# Substitutions in a nanobody against an Actinomycetes secreted protein

The target is a secreted protein from Actinomycetes.

Target sequence: MRKVTRLRRLGLVSAAVALGLATTPVAAYADGYDTPRSATVDGAGSTYAAGKAAAEQRARAAVLAVGHDCTPGQYDTFLTYMSPGGGTWVFRSTHQAMCVD

Starting nanobody, numbered sequentially rather than by an antibody scheme: DVQLVESGGGLVQPGGSLRLSCAASGDISSEILLGWYRQAPGKQRELVATIDSKGRTNYADSVKGRFTISRDNAKNTVYLQMNSLRPEDTAVYYCNAVRLDRGGDPSKYWGQGTLVTVSS

In silico complex, binder last:
């Protein structure tokens, strides 16, 4: 995210109120993050946490397969299946982000 | 801290219908996944259907279009409506619930099972 100067870097304006303050520049919002992209992907893992992470990582990878530079975006991730022994946890994740074309 | 009791199993002819119920001893509105699994003799327990807290469902391919999972949070009950039953649906059917504890770790709860036999 911070690799491209066009990304909001921290559109941060710090209120510097201490003696000897340093004014932090407002990070510019990056132009060009105007293309919405979305992907829905299943992922699985041997634990609940691993399955959730796998689905989200795969959904992010799918969004990035077309666009190479995207905001962190959002995830809607939910459990769809647990194997009877608890050794496989399957999630579905929808990732949405704004990307540079 | 959730007990699950299945009921509604029995003997039915091919093409018939049954409705299974799974009564929970506690509030099921906070469960992250509720489901039905089945185990035929000599086979591993397999998924039949799941339903999450938002009502999203998932079905095994072998039952799609014939079985419907549902939940009634006011009655703390999960249902499986089974239509167009086939001999290969013969199995012990188990209710399952998954809940996250305060640390985000999953807890899994299983019922004792109810037998469904599809035979002429």
């Amino acid at each position: 995210m911070r690799k491209v100067t066009r990304l909001r870097r921290l559109g941060l304006v710090s209120a510097a109120v201490a003696l000897g303050l340093a004014t932090t520049p407002v990070a510019a919002y990056a132009d060009g993050y105007d293309t919405p992209r979305s992907a829905t992907v299943d992922g699985a893992g041997s634990t609940y946490a691993a399955g959730k992470a796998a689905a989200e990582q795969r959904a992010r990878a799918a969004v990035l397969a077309v666009g190479h530079d995207c905001t962190p975006g959002q995830y809607d991730t939910f459990l769809t299946y647990m194997s009877p022994g608890g050794g496989t946890w399957v999630f579905r994740s929808t990732h949405q982000a704004m990307c540079v074309d | 801290d959730v007990q699950l009791v299945e009921s509604g199993g029995g003997l039915v002819q091919p093409g018939g219908s049954l409705r299974l119920s799974c009564a929970a001893s506690g509030d099921i509105s906070s469960e992250i996944l509720l489901g039905w699994y089945r185990q035929a003799p000599g086979k591993q327990r397999e998924l039949v259907a799941t339903i999450d807290s938002k009502g999203r469902t998932n079905y095994a391919d072998s039952v799609k279009g014939r079985f419907t999972i549902s939940r009634d949070n006011a009655k703390n009950t999960v249902y499986l409506q089974m239509n167009s039953l086939r001999p290969e649906d013969t199995a012990v059917y188990y209710c399952n619930a998954v809940r996250l504890d305060r640390g985000g770790d999953p807890s899994k709860y299983w019922g004792q099972g109810t037998l469904v036999t599809v035979s002429s």

All structures and outcomes here come from comparing computed predictions, and none has been measured.

## p.Gly104Ala

The binder's Gly104, in CDR3, only grazes the target's Tyr48. What does adding a methyl group do?

Predicted binding is essentially unchanged, and the starting design stays. Ala104 also just brushes Tyr48, so the methyl appears to add little useful surface.

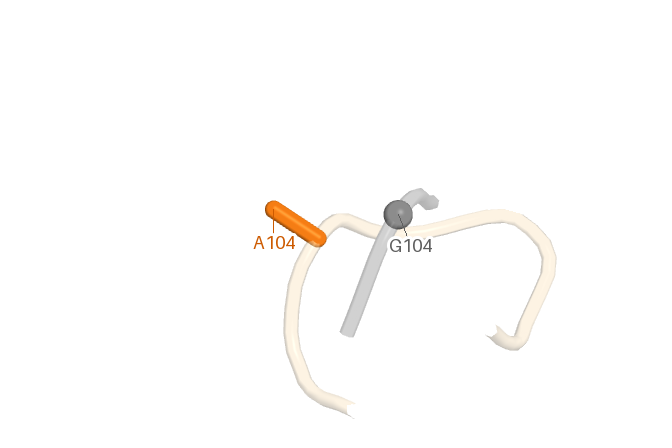
The p.Gly104Ala site, with no target residue near enough to draw; close-ups show old side chains in gray, new ones in orange and target residues in blue. These views use one predicted model apiece and draw its polar contacts as dashes; the discussion ignores those that don't recur across predictions.

## p.Arg56Lys

In CDR2, Arg56 forms a salt bridge with the target's Asp76 and lies against its Phe78. Can lysine do the same job?

The predicted loss is large, and no reliable pose emerges. Positive charge alone seems insufficient: arginine's longer reach and flat guanidinium group may let it engage an acid and an aromatic ring together.

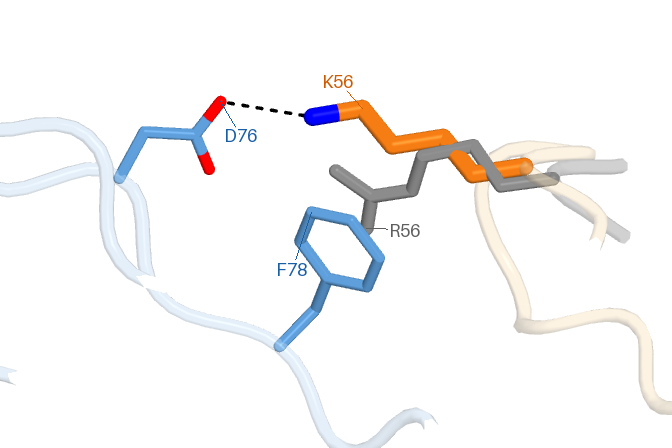
The p.Arg56Lys substitution beside target Asp76 and Phe78.

## p.Glu31Met

Glu31, in CDR1, has no consistent contact with the target. Does swapping this acid for methionine matter?

Predicted binding is improved, and Met31 is carried forward in the best design so far. It has no consistent target contact either, so the contacts do not explain the gain.

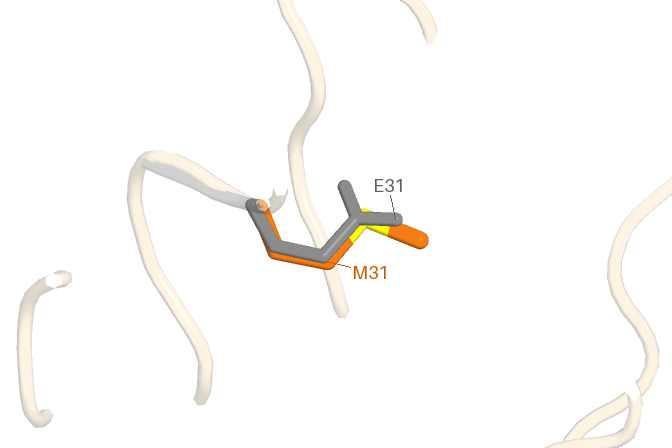
The p.Glu31Met site, with no target residue within drawing distance.

## p.Gly55Asp

Gly55, in CDR2, has no regular partner on the target. What happens when it becomes aspartate?

The design ranks about the same and is not kept. Asp55 also stays out of the interface, which probably explains why the charge is tolerated.

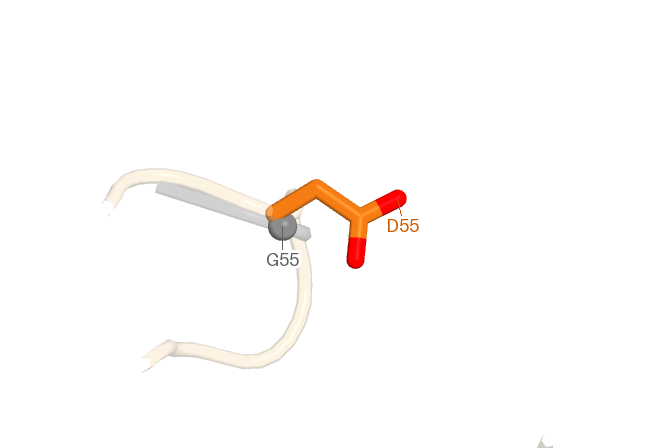
The p.Gly55Asp site, with no target residue close enough to show.

## p.Thr50Ile

Thr50, in CDR2, rests against the target's Thr80 and hydrogen-bonds to its backbone. How does isoleucine, also branched but without a hydroxyl, compare?

The predicted effect is neutral, so threonine stays. Ile50 still touches Thr80 but lacks the hydrogen bond. Binder Val98 gains contact with target Met82, while binder Tyr37 loses target Tyr81. These changes may roughly cancel.

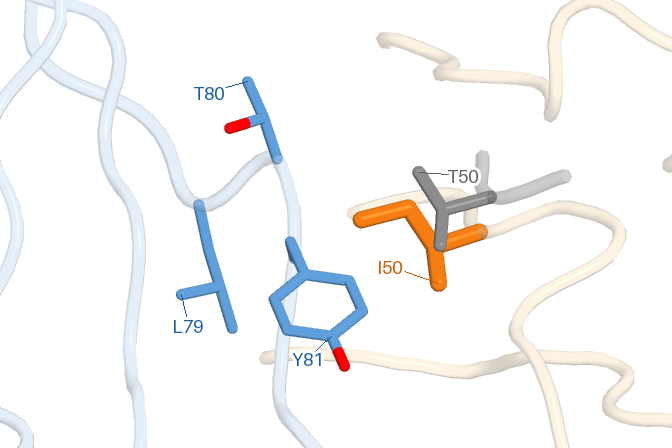
The p.Thr50Ile substitution with target Leu79, Thr80 and Tyr81.

## p.Arg56Tyr

The binder's Arg56 engages both Asp76 and Phe78 on the target. Would an aromatic side chain suit this spot?

Predicted binding is weaker. Tyr56 keeps the Phe78 contact but cannot form the salt bridge. Binder Lys54 pairs with Asp76 instead, apparently an incomplete replacement, and binder Asn58 loses its packing against target Thr80.

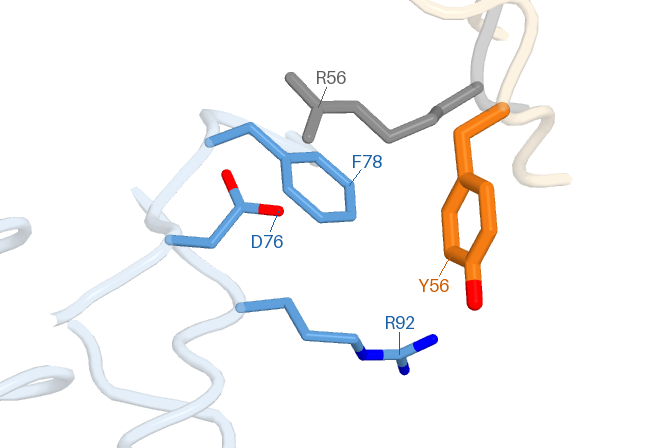
The p.Arg56Tyr substitution among target Asp76, Phe78 and Arg92.

## p.Ile32Arg

Ile32, in CDR1, sits against Tyr48 on a target helix. What if a long, charged arginine takes its place?

Predicted binding holds about level, and Ile32 is retained. Arg32 only skims Tyr48, suggesting that close packing from this position is dispensable.

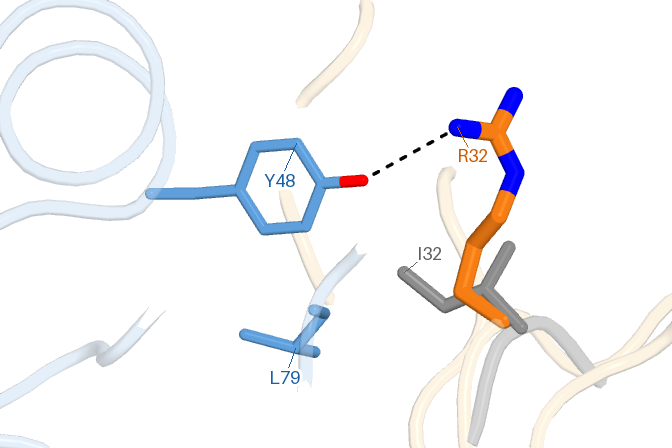
The p.Ile32Arg substitution near target Tyr48 and Leu79.

## p.Pro106Leu

Pro106, in CDR3, nestles against the target's Tyr48 and Trp89. How does leucine fare against these rings?

It ranks worse, although Leu106 touches both. Binder Leu100 loses Tyr48, while binder Ile32 and Val98 pick up target Leu79 and Met82, respectively. Proline's rigidity may hold the loop in a shape that also positions Leu100.

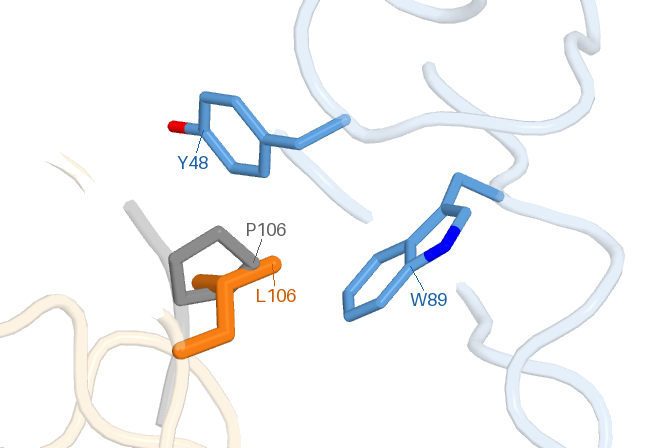
The p.Pro106Leu substitution with target Tyr48 and Trp89.

## p.Leu33Asp

Leu33, in CDR1, lies along a target strand at Leu79, Thr80 and Tyr81. Can aspartate, similar in shape but charged, sit there?

Predicted binding is much weaker, and the nanobody cannot be placed with confidence. Burying a carboxylate against this largely hydrophobic patch probably strips away its water with little in return.

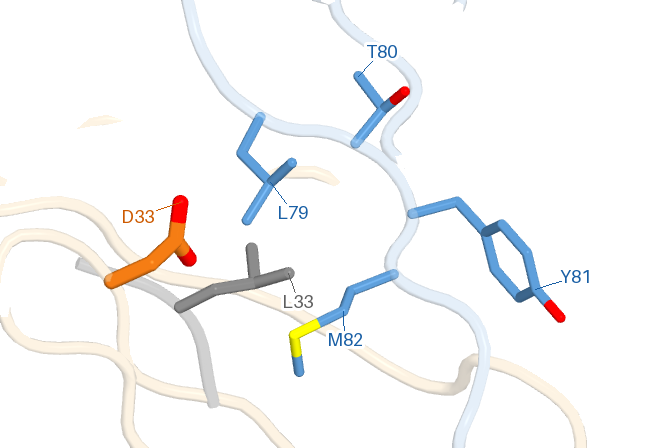
The p.Leu33Asp substitution along target Leu79, Thr80, Tyr81 and Met82.

## p.Asn96Asp

Asn96, at the base of CDR3, makes only glancing contact with the target's Met82. What follows from turning its amide into an acid?

The predicted effect is strongly negative. Asp96 has no stable target contact, binder Pro106 loses target Tyr48, and binder Lys108 loses target Trp89. New hydrogen bonds, from binder Asn58 to target Arg92 and from Lys108 to the Met82 backbone, do not compensate, nor does binder Ile32 meeting target Leu79. The charge may shift CDR3 away from the aromatic rings.

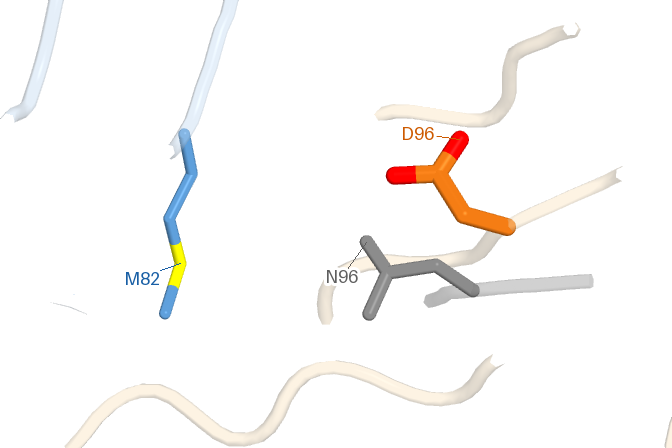
The p.Asn96Asp substitution near target Met82.

## p.Leu33Ile

The binder's Leu33 spans target Leu79, Thr80 and Tyr81. Is its isomer isoleucine interchangeable with it?

Predicted binding is reduced. Ile33 holds on to Leu79 and Thr80 but misses Tyr81. Branching closer to the backbone likely fits the strand less well, so shape seems to matter alongside hydrophobicity.

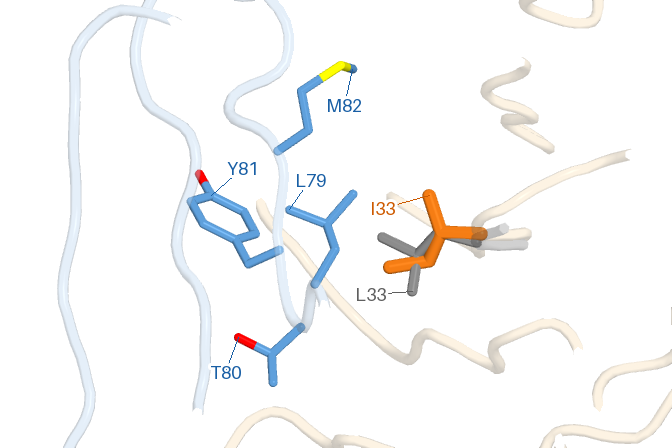
The p.Leu33Ile substitution beside target Leu79, Thr80, Tyr81 and Met82.

## p.Arg56Phe

Binder Arg56 pairs with target Asp76 and leans on target Phe78. What does a plain phenyl ring offer instead?

The result is a predicted loss. Phe56 finds no lasting target contact, even with Phe78, and binder Lys54 takes over the bridge to Asp76. A nearby aromatic ring evidently does not guarantee stacking.

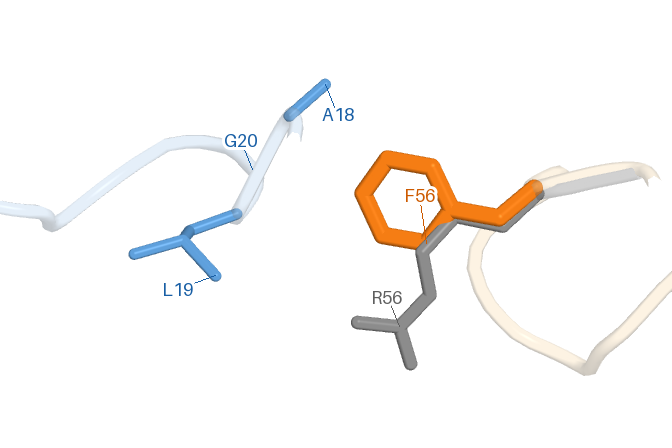
The p.Arg56Phe substitution, with the old binder laid onto the new pose and target Ala18, Leu19 and Gly20 drawn.

## p.Asp52Leu

Asp52, in CDR2, scarcely reaches the target's Phe78. Is hydrophobic leucine a better neighbor for that ring?

The design ranks far worse. Leu52 does settle against Phe78, but target Thr80 loses both its backbone hydrogen bond with binder Thr50 and its packing with binder Asn58. Aspartate may help shape CDR2, a role worth more than the added contact.

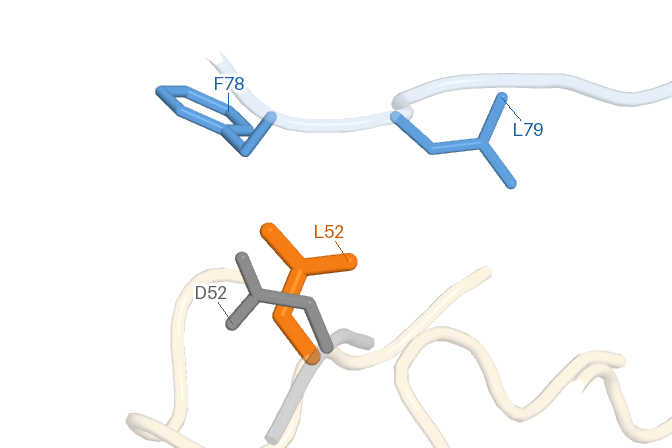
The p.Asp52Leu substitution with target Phe78 and Leu79.

## p.Val98Trp

Val98, in CDR3, presses against the target's Trp89. What does a much bigger hydrophobic side chain do here?

Predicted binding drops sharply, leaving no trustworthy pose to inspect. The likeliest reading is that tryptophan's double ring is too bulky for the space.

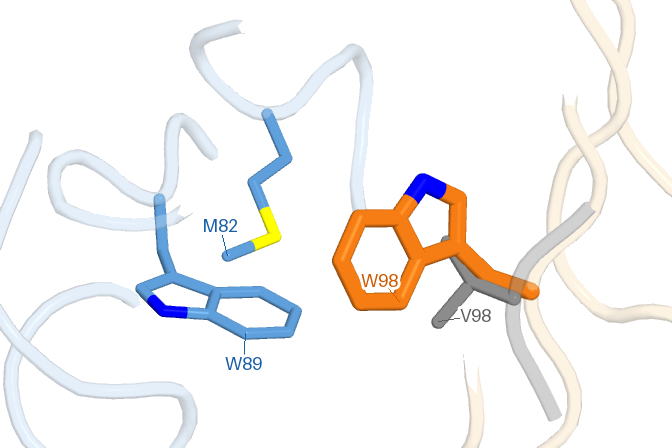
The p.Val98Trp substitution near target Met82 and Trp89.

## p.Arg56Ser

The long side chain of binder Arg56 reaches target Asp76 and Phe78. How does a small, polar serine compare?

The predicted effect is negative. Ser56 holds neither partner, presumably because it is too short. Binder Lys54 again bridges to Asp76, and binder Asn58 slips off target Thr80.

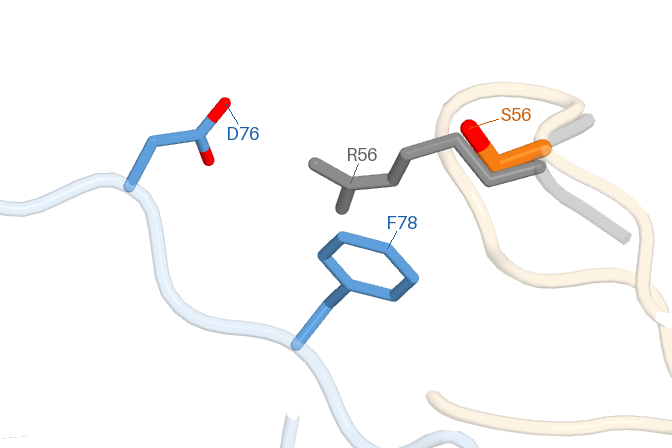
The p.Arg56Ser substitution with target Asp76 and Phe78.

## p.Arg56Leu

Binder Arg56 offers a charge to target Asp76 and a packing surface to target Phe78. Is leucine's hydrocarbon surface enough?

Predicted binding is greatly reduced. Leu56 touches Phe78, but the salt bridge is gone, and binder Lys54 does not step in. That may be why the loss exceeds those with tyrosine, phenylalanine and serine.

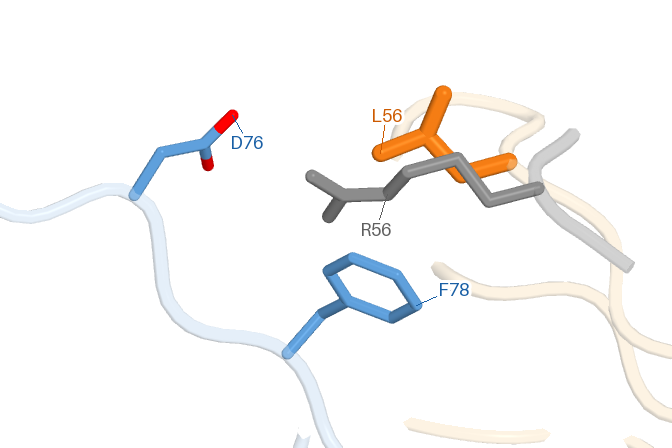
The p.Arg56Leu substitution next to target Asp76 and Phe78.

## p.Asp52Phe

The binder's Asp52 lies at the fringe of target Phe78. Could a phenylalanine pair with that ring?

There is a large predicted loss, and the pose becomes uncertain. Both hydrophobic replacements fare badly, which fits the idea that the small, polar aspartate supports the loop's structure.

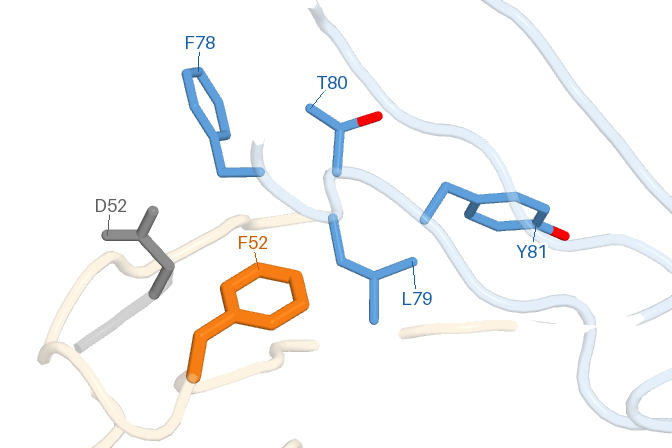
The p.Asp52Phe substitution with target Phe78, Leu79, Thr80 and Tyr81.

## p.Val98Ile

Binder Val98 contacts target Trp89. What comes of lengthening it by a single carbon?

Predicted binding is stronger, and Ile98 joins Met31 in the best design so far. It keeps Trp89 and also reaches target Met82, although binder Asn58 loosens from target Thr80. Isoleucine seems to fill a small gap that could not hold tryptophan.

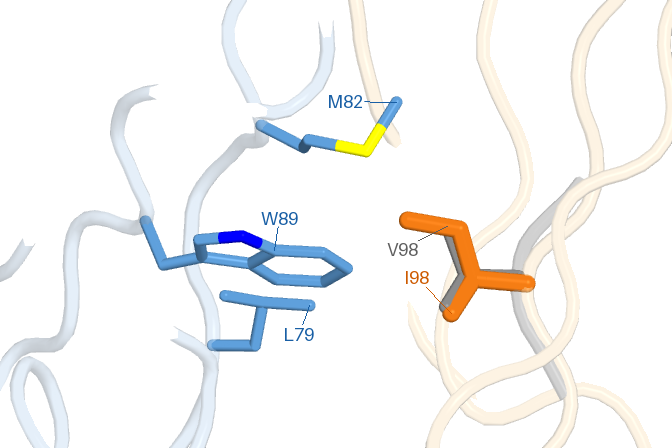
The p.Val98Ile substitution among target Leu79, Met82 and Trp89.

## p.Asn58Tyr

Asn58, in CDR2, now makes only faint contact with the target's Thr80 and Tyr81. How does tyrosine do in its place?

It brings a predicted gain and is kept. Tyr58 lies against both residues, probably because its broad ring covers a stretch of strand that asparagine could hardly reach.

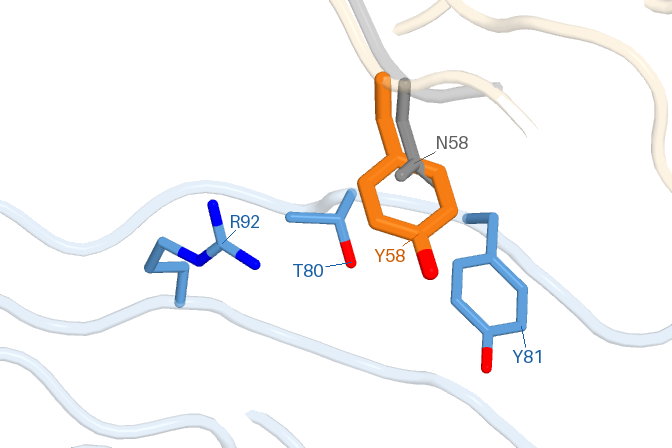
The p.Asn58Tyr substitution with target Thr80, Tyr81 and Arg92.

## p.Glu31Met + p.Asn58Tyr + p.Val98Ile

The best design overall carries these three substitutions. It ranks far better than the start, and its interface is predicted with confidence.

Final sequence: DVQLVESGGGLVQPGGSLRLSCAASGDISSMILLGWYRQAPGKQRELVATIDSKGRTYYADSVKGRFTISRDNAKNTVYLQMNSLRPEDTAVYYCNAIRLDRGGDPSKYWGQGTLVTVSS

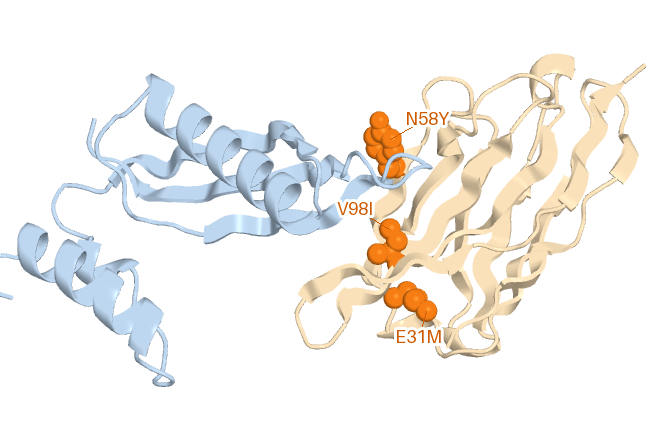
The whole final complex, with the target pale blue, the binder pale orange and the side chains from p.Glu31Met + p.Asn58Tyr + p.Val98Ile as orange spheres.

## What this target wants from a binder

The predictions favor a binder that covers the target's strand residues from Asp76 to Met82 with closely fitting side chains. At one end, binder Arg56 serves both Asp76 and Phe78, and it outranks every replacement tried. Further along, the preferred binder residues are leucine at 33, against target Leu79, and tyrosine at 58, over target Thr80 and Tyr81. Binder Thr50 and Tyr37 hydrogen-bond to the strand's backbone, though isoleucine is tolerated at 50. The framework also sets Leu47 against target Tyr81, and Tyr37, Arg45 and Trp110 around target Pro84, but these positions were not varied.

Around the target's Tyr48, Met82 and Trp89, the predictions favor moderate hydrophobic bulk and a preserved CDR3 shape, with isoleucine at 98 and proline at 106, accompanied by Leu100 and Lys108. Methionine is preferred to glutamate at binder position 31, for reasons the contacts leave open.

The binder changes to avoid for predicted binding are aspartate at 33 or 96, isoleucine at 33, tryptophan at 98, leucine at 106, bulky hydrophobic residues at 52 and giving up Arg56. Asp52 and Asn96 show that a binder residue can matter greatly in the predictions while hardly touching the target.